# A minibinder on the loops of IME4

Let us begin with the surface the binder covered, a patch made mostly of loops on the N6-adenosine-specific RNA methylase IME4. It offered aromatic rings, accessible backbone and several positively charged side chains. Every structure and binding effect here was computed, so none should be taken as an experimental result.

The target sequence: MQIKPFPILPPPTFNLAPLKEHHYGLAKIDPPWAFKTYSAKGKGKSAEQHYDTMTLEEIFELDIERLAHRDGMWVWLYATAPMYDQARECFRRWSVTYVTQGVWVKMVKDGSKPTFGTGYALRNCHEPFLIGKVGKPKIHARDIRSAILEPRREHSRKPEQGYVEAAKMAGPYPKADIFSREQRPGWDSWGNETSKFNPQQEIAA

The starting binder, 71 residues with three helices: DEDEFTDEEENELDSASNALTSAVVNNAPPEEIKSLANDVVSLLEAAGPDGVKQAKDIKAQLARVLAAQAQ

The two are predicted to dock like this:
Amino acid sequence: MQIKPFPILPPPTFNLAPLKEHHYGLAKIDPPWAFKTYSAKGKGKSAEQHYDTMTLEEIFELDIERLAHRDGMWVWLYATAPMYDQARECFRRWSVTYVTQGVWVKMVKDGSKPTFGTGYALRNCHEPFLIGKVGKPKIHARDIRSAILEPRREHSRKPEQGYVEAAKMAGPYPKADIFSREQRPGWDSWGNETSKFNPQQEIAA
Amino acid sequence: DEDEFTDEEENELDSASNALTSAVVNNAPPEEIKSLANDVVSLLEAAGPDGVKQAKDIKAQLARVLAAQAQ
């Protein structure tokens, strides 16, 4: 009888390539929540953000935990008020421990007051963000407020101050920007147009 | 002077999208959901060719959501 080992099964496929496993001290995540839109006016480029076709279950299955440096990782997850429960479920599905939340208050362009729009029960002028952790990351900055008061940016991009404050959480560790809509120095991007059009294997070809 | 969206245009689209999303997650009647979706689509289509493309994406998302609610 042969004791020949079974064929070695490949490790589970990491689904956030080209991001690195076990590498980051911060992941900032801006999922394509249902019915998000770009501002189409004044657009000088085509922004086919094909991650907007991902189902909620596909978002739940992202290998977020595998990104974490062995020293721990902070997670900054943008949400919307209507999809808040789904954002909390992302943390559960990703094995991210919820810590706290903050808010982006959407200011008018001159910064004088919050925006005033239509809404369902309330006139929306904010987006929450959730803070979580994988492992036990250190606190690298003690001056991060839980509220960001910034105007919206074109093309559904998050406020610059959000990037500044999130970067403080990473300390000396690398940073991942997931579902990014822009390239940014000092951040490894996943989900920008270049990353999105790269995989041609089975489906993405 | 740049090609910037007015605050009102951006707020209208954001607000309409938020209202649609709220109705969907609260399982509002399908006719109410469709009416709110039409508001989003109309704003997008008025914004030009990229808006028309996004309106198609919104319609596709709506179809998937309504099918999932029926199960």
């Amino acid at each position: 009888m042969q004791i020949k080992p079974f064929p070695i099964l490949p490790p589970p496929t990491f689904n956030l390539a080209p991001l690195k496993e076990h590498h980051y001290g911060l992941a900032k995540i801006d999922p394509p929540w249902a019915f998000k839109t770009y501002s189409a006016k004044g657009k000088g480029k085509s922004a086919e953000q094909h991650y907007d076709t991902m189902t909620l279950e596909e978002i739940f299955e992202l290998d977020i935990e595998r990104l974490a440096h062995r020293d721990g990782m902070w997670v900054w997850l943008y949400a919307t008020a209507p999809m808040y429960d789904q954002a909390r479920e992302c943390f559960r599905r990703w094995s991210v421990t919820y810590v706290t939340q903050g808010v982006w208050v959407k200011m008018v362009k001159d910064g004088s007051k919050p925006t005033f729009g239509t809404g369902y029960a309330l006139r929306n002028c904010h987006e929450p963000f959730l803070i979580g952790k994988v492992g036990k990351p250190k606190i690298h900055a003690r001056d991060i407020r839980s509220a960001i008061l910034e105007p919206r940016r074109e093309h559904s991009r998050k406020p610059e101050q959000g990037y500044v404050e999130a970067a403080k959480m990473a300390g000396p560790y690398p940073k991942a920007d997931i579902f990014s809509r822009e390239q940014r120095p000092g951040w490894d991007s996943w989900g920008n147009e270049t990353s999105k059009f790269n995989p041609q294997q089975e489906i993405a070809a | 002077d740049e090609d910037e969206f007015t605050d009102e245009e951006e707020n209208e689209l954001d607000s309409a999208s938020n209202a649609l999303t709220s109705a969907v997650v609260n399982n509002a009647p399908p006719e109410e959901i469709k009416s709110l979706a039409n508001d989003v689509v109309s704003l997008l289509e008025a914004a030009g060719p990229d808006g028309v493309k996004q309106a198609k994406d919104i319609k596709a998302q709506l179809a998937r959501v309504l099918a999932a609610q029926a199960q």

The binder's first helix ran from target K41, K106 and R152, past the T115–Y120 loop, to P82 and M83. Its third helix lay along target F35 to Y38. We will compare each candidate with the current lead, beginning with this design.

## 1. F5T

F5T was computed to be unfavorable. Binder F5, in the loop before helix 1, had no steady target contact, and the threonine version could not be placed reliably. The contacts left this result unexplained.

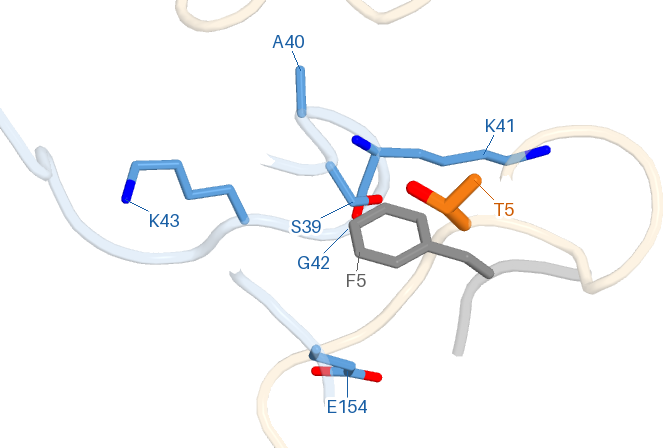
F5T laid onto the earlier pose near target S39–K43, with the old side chain gray, the new one orange and target residues blue. Only one of the repeated predictions is pictured each time, with dashes for its possible hydrogen bonds; some don't hold up in repeat predictions, and the text doesn't count them.

## 2. F5M/Q61A

Predicted affinity increased with F5M/Q61A, which became the current lead. The methionine grazed target A40, and binder E4 gained contact with target K41. On helix 3, alanine gave up glutamine's hydrogen bond to the target F35 backbone but kept the packing. Since the edits came together, we cannot credit either alone.

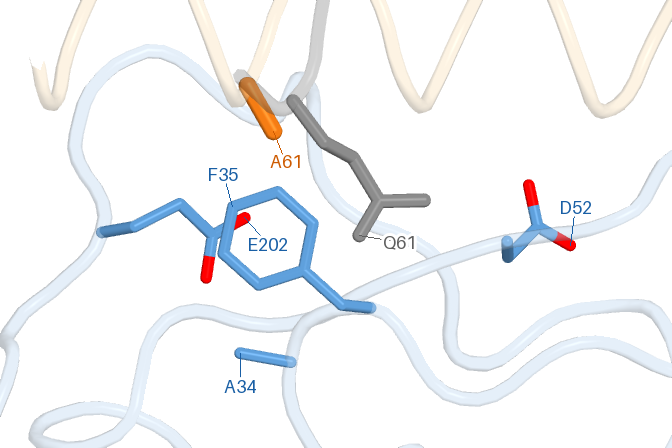
Q61A beside target A34 and F35.

## 3. L62A

L62A left predicted binding about the same and was not kept. Leucine and alanine both only brushed target F35 from helix 3, so there was probably little contact to lose.

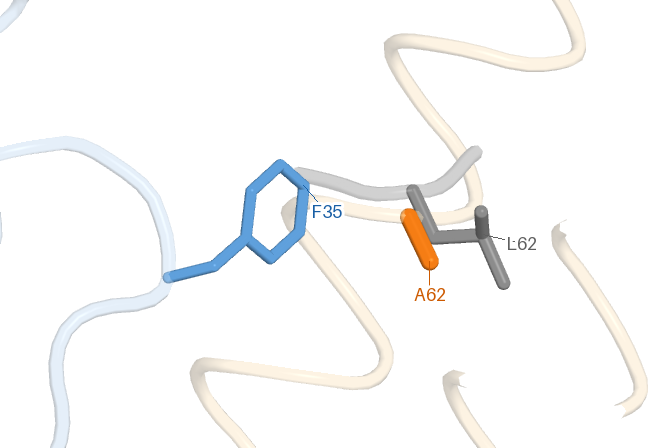
L62A beside target F35.

## 4. D50L/D57N

D50L/D57N, on helix 3, was predicted to boost binding and was carried forward. Binder D50 had rested against target A47, whereas leucine lightly touched A40, A47, E48 and Y51. Position 57 skimmed target Y51 either way. Removing negative charge near target E48 and D52 may have eased repulsion, though neither edit was tested alone.

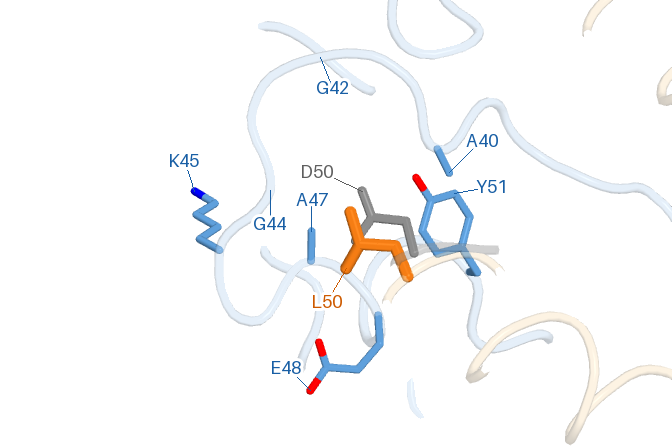
D50L among target A40, A47, E48 and Y51.

## 5. T21F

With T21F, predicted affinity decreased sharply. The threonine on helix 1 had nestled against target P82 and M83, and with phenylalanine no dependable binding arrangement emerged. A large, rigid ring plausibly did not fit there.

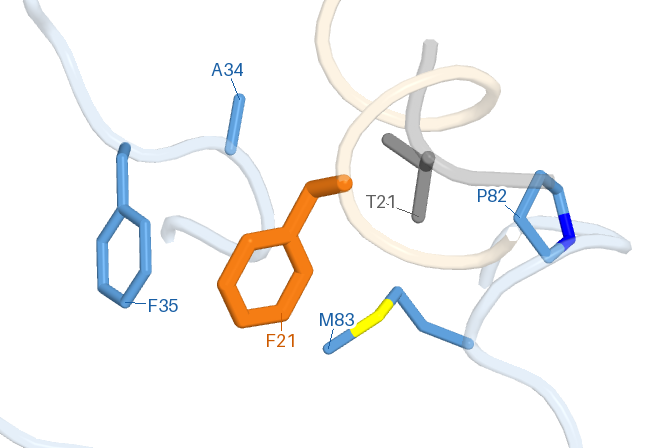
T21F near target A34, F35, P82 and M83.

## 6. E2N/I58K

E2N/I58K was far inferior by the score. Binder E2 had touched target G42 and K43, and binder I58 had leaned on target F35; the new complex was too uncertain to read. Putting a charge into a hydrophobic contact is a reasonable suspect, but the loop edit may have contributed.

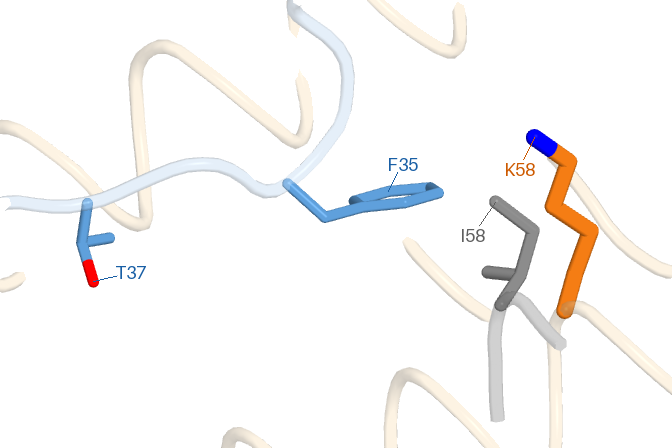
I58K near target F35 and T37.

## 7. S15D/S17E

S15D/S17E was predicted to diminish binding. On helix 1, aspartate 15 formed a salt bridge with target R152 and retained T118, but left G117. Glutamate 17 lost serine's hydrogen bond to the target F35 backbone and its contact with T37. The binder shifted, breaking its D7 salt bridge to target K41. Small side chains may sit better this close to the target's backbone.

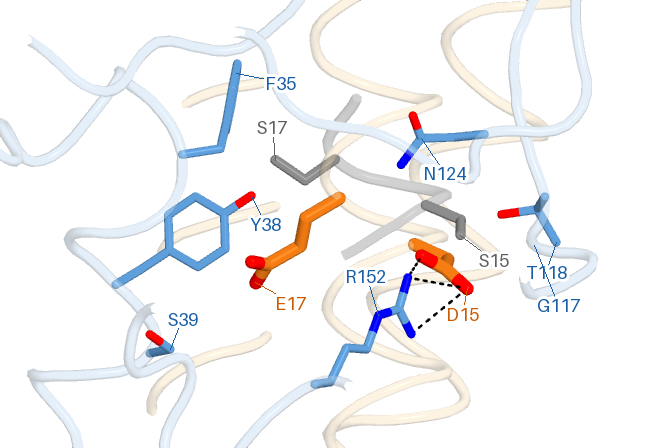
S15D/S17E with target F35, G117, T118 and R152.

## 8. M5D/A61V

M5D/A61V was computed to be unfavorable. Valine met target F35 as alanine had, while aspartate lost methionine's faint touch on target K41. Notice that binder D7 and E10 also let go of that lysine, and binder D3 left target A40. Those losses may explain the result, without telling us which edit caused it.

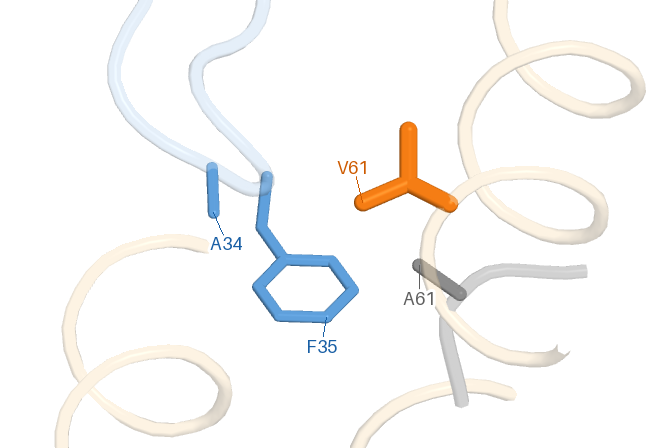
A61V beside target A34 and F35.

## 9. N11D/A61Q

Predicted affinity decreased with N11D/A61Q. On helix 1, N11 had hydrogen-bonded to target T115, R152 and the F116 backbone. Aspartate, whose side chain cannot donate such bonds, traded them for a salt bridge with R152. Glutamine 61 regained its bond to the target F35 backbone, but the binder moved, and its D7 lost target K41 and K109. The neutral amide's network may have been worth more than the gains.

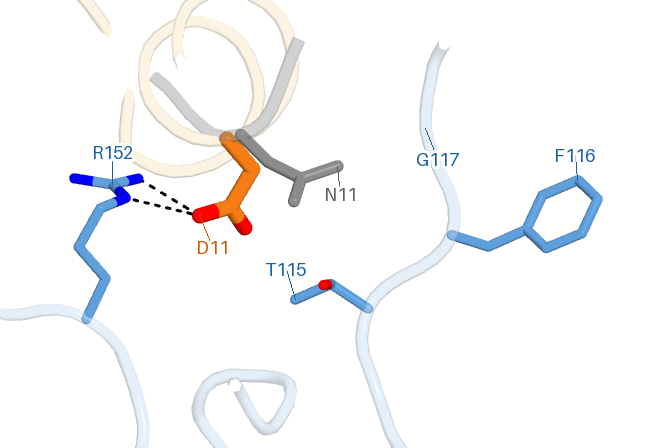
N11D with target T115, F116, G117 and R152.

## 10. T21Q

T21Q was superior by the score and became the current lead. Where threonine had contacted target P82 and M83, glutamine lay against F35, T80 and P82, hydrogen-bonding to T80 and the A34 backbone. Recall the phenylalanine at this position: extra length apparently suited the site when it came with flexibility and a polar tip.

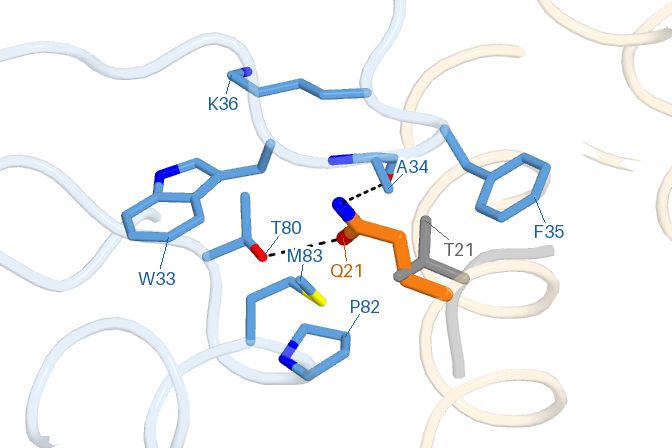
T21Q among target A34, F35, T80 and P82.

## 11. L13M

Predicted affinity was essentially unchanged by L13M, so leucine stayed. Both side chains reached target T37 from helix 1, as we might expect of similarly sized hydrophobic residues. An added contact between binder L44 and the same threonine made no evident difference.

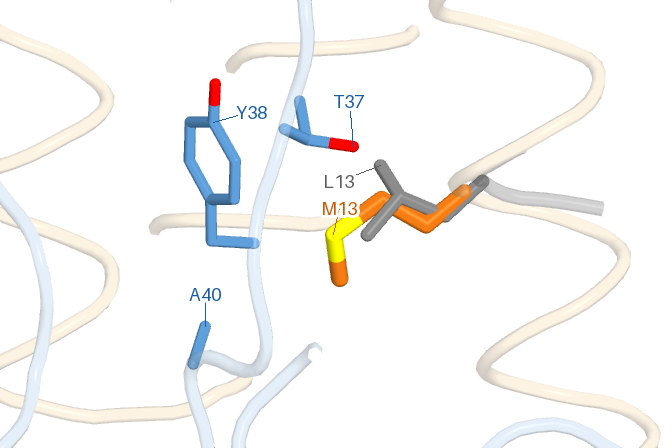
L13M near target T37, Y38 and A40.

## 12. E10S/V24R

E10S/V24R was predicted to diminish binding greatly. Serine lost glutamate's hydrogen bond to target S39 and touched R152 instead. Farther along helix 1, arginine still met target F35, but brought bulk and charge where valine had been compact. The binder shifted, losing packing against target T115, T37 and N124. Either edit could have been responsible.

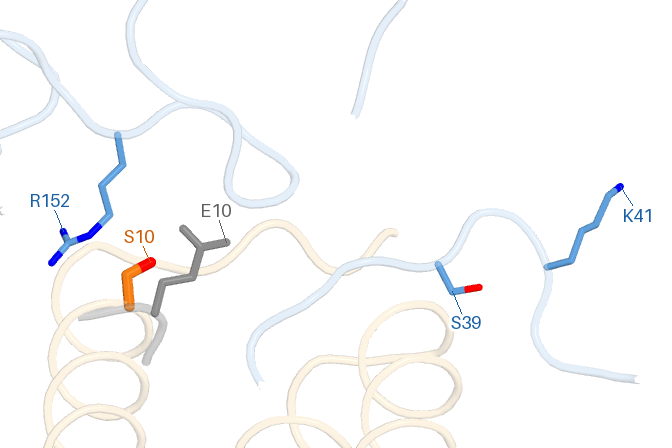
E10S with target S39, K41 and R152.

## 13. D7Y/D14Y

D7Y/D14Y was computed to be strongly unfavorable. These helix 1 aspartates had formed salt bridges with target K41 and K106, respectively. The edited binder had no trustworthy placement, so we can only infer that bulky, neutral rings were poor substitutes beside those lysines.

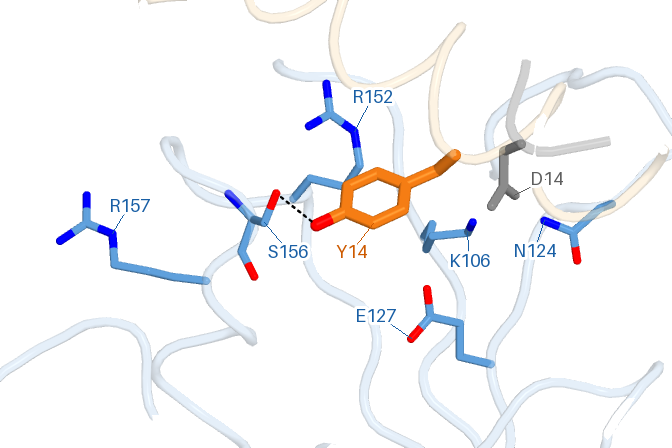
D14Y among target K106, N124, E127 and R152.

## 14. E12H

E12H was computed to be favorable and joined the current lead. Histidine lay against target T118 from helix 1, just as glutamate had, while binder E32 lost a hydrogen bond to target Y120. The contacts offered no clear reason for the gain.

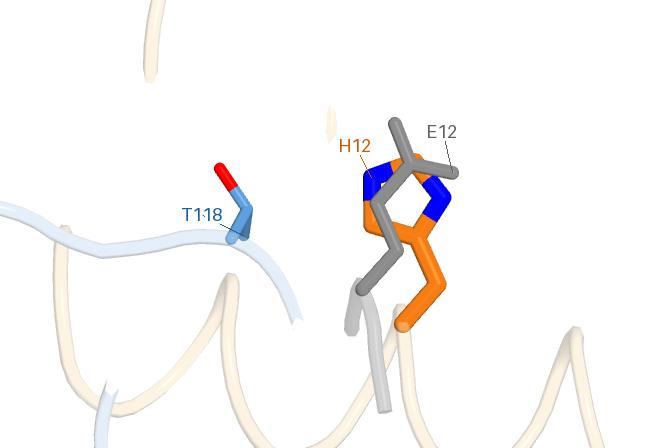
E12H beside target T118.

## 15. N26I/I58L

N26I/I58L was about level by the score and was set aside. Isoleucine 26 reached target Y120, where asparagine had made no lasting contact, and leucine 58 preserved the packing against target F35. Meanwhile, binder S17 swapped its bond to the target F35 backbone for one to T37. Gains and losses may have cancelled.

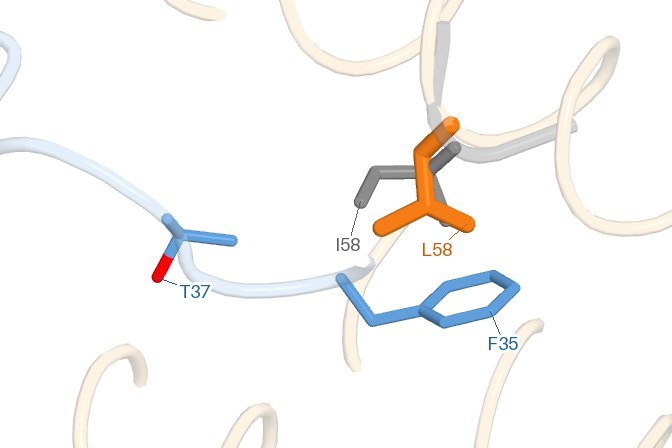
I58L near target F35 and T37.

## 16. N18T/P49A

Predicted affinity decreased steeply with N18T/P49A. Threonine 18 kept asparagine's partners, target P82 and N124, and alanine 49 touched target K41 where proline had had no steady partner. Yet the binder moved, separating its D7 and E10 from target K41 and its H12 from target T118. A branched residue in helix 1, or the loss of proline in helix 3, might have altered how it sat.

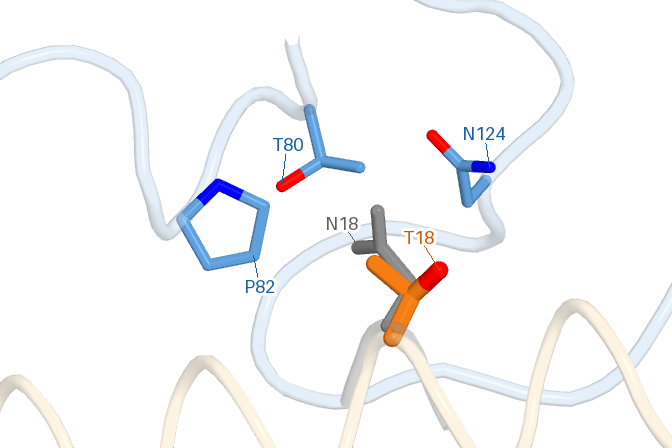
N18T with target T80, P82 and N124.

## 17. S22I

S22I was inferior by the score. Serine on helix 1 had contacted both target P82 and Y120; isoleucine kept only P82. Binder N11 also lost its bond to the target F116 backbone, and packing against target T118 and K106 loosened. The space probably favored something small.

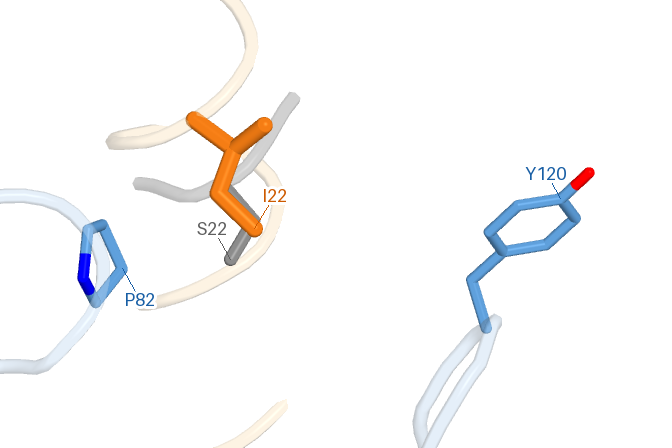
S22I beside target P82 and Y120.

## What the target wanted

The best design overall was candidate 14, carrying F5M/E12H/T21Q/D50L/D57N/Q61A. It was far superior to the start by the score, and its interface was modelled with confidence.

Its sequence: DEDEMTDEEENHLDSASNALQSAVVNNAPPEEIKSLANDVVSLLEAAGPLGVKQAKNIKAALARVLAAQAQ

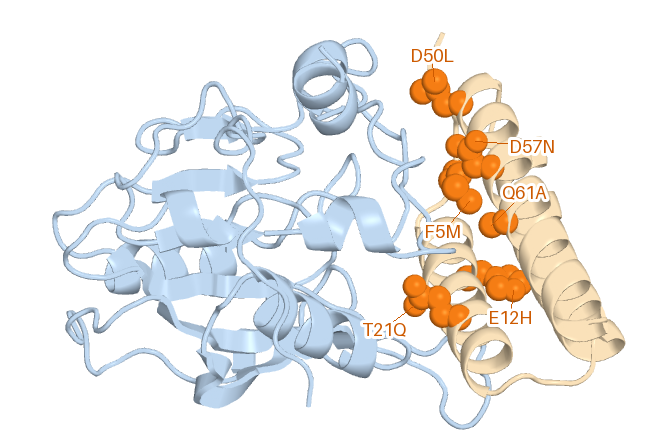
The final complex, with the target pale blue, the binder pale orange and side chains that differ from the start as orange spheres.

So what should we take away? The predictions favored a polar face on binder helix 1: acids at 7 and 14 for target K41 and K106, glutamate at 10 for target S39, and a neutral amide at 11 for the target's T115 loop. The clearest single-edit lessons were a flexible glutamine at 21, reaching target T80 and A34, and serine over isoleucine at 22. Histidine at 12 was also preferred, for reasons unclear.

Around target F35, the favored design placed hydrophobic binder residues L20, V24, I58, A61 and V65, and it carried uncharged side chains at 50 and 57. The predictions argued against an aromatic ring at 21 and, on the weaker evidence of paired edits, against acids at 15 and 17, threonine at 18, and positive charges at 24 and 58 beside the target's phenylalanine.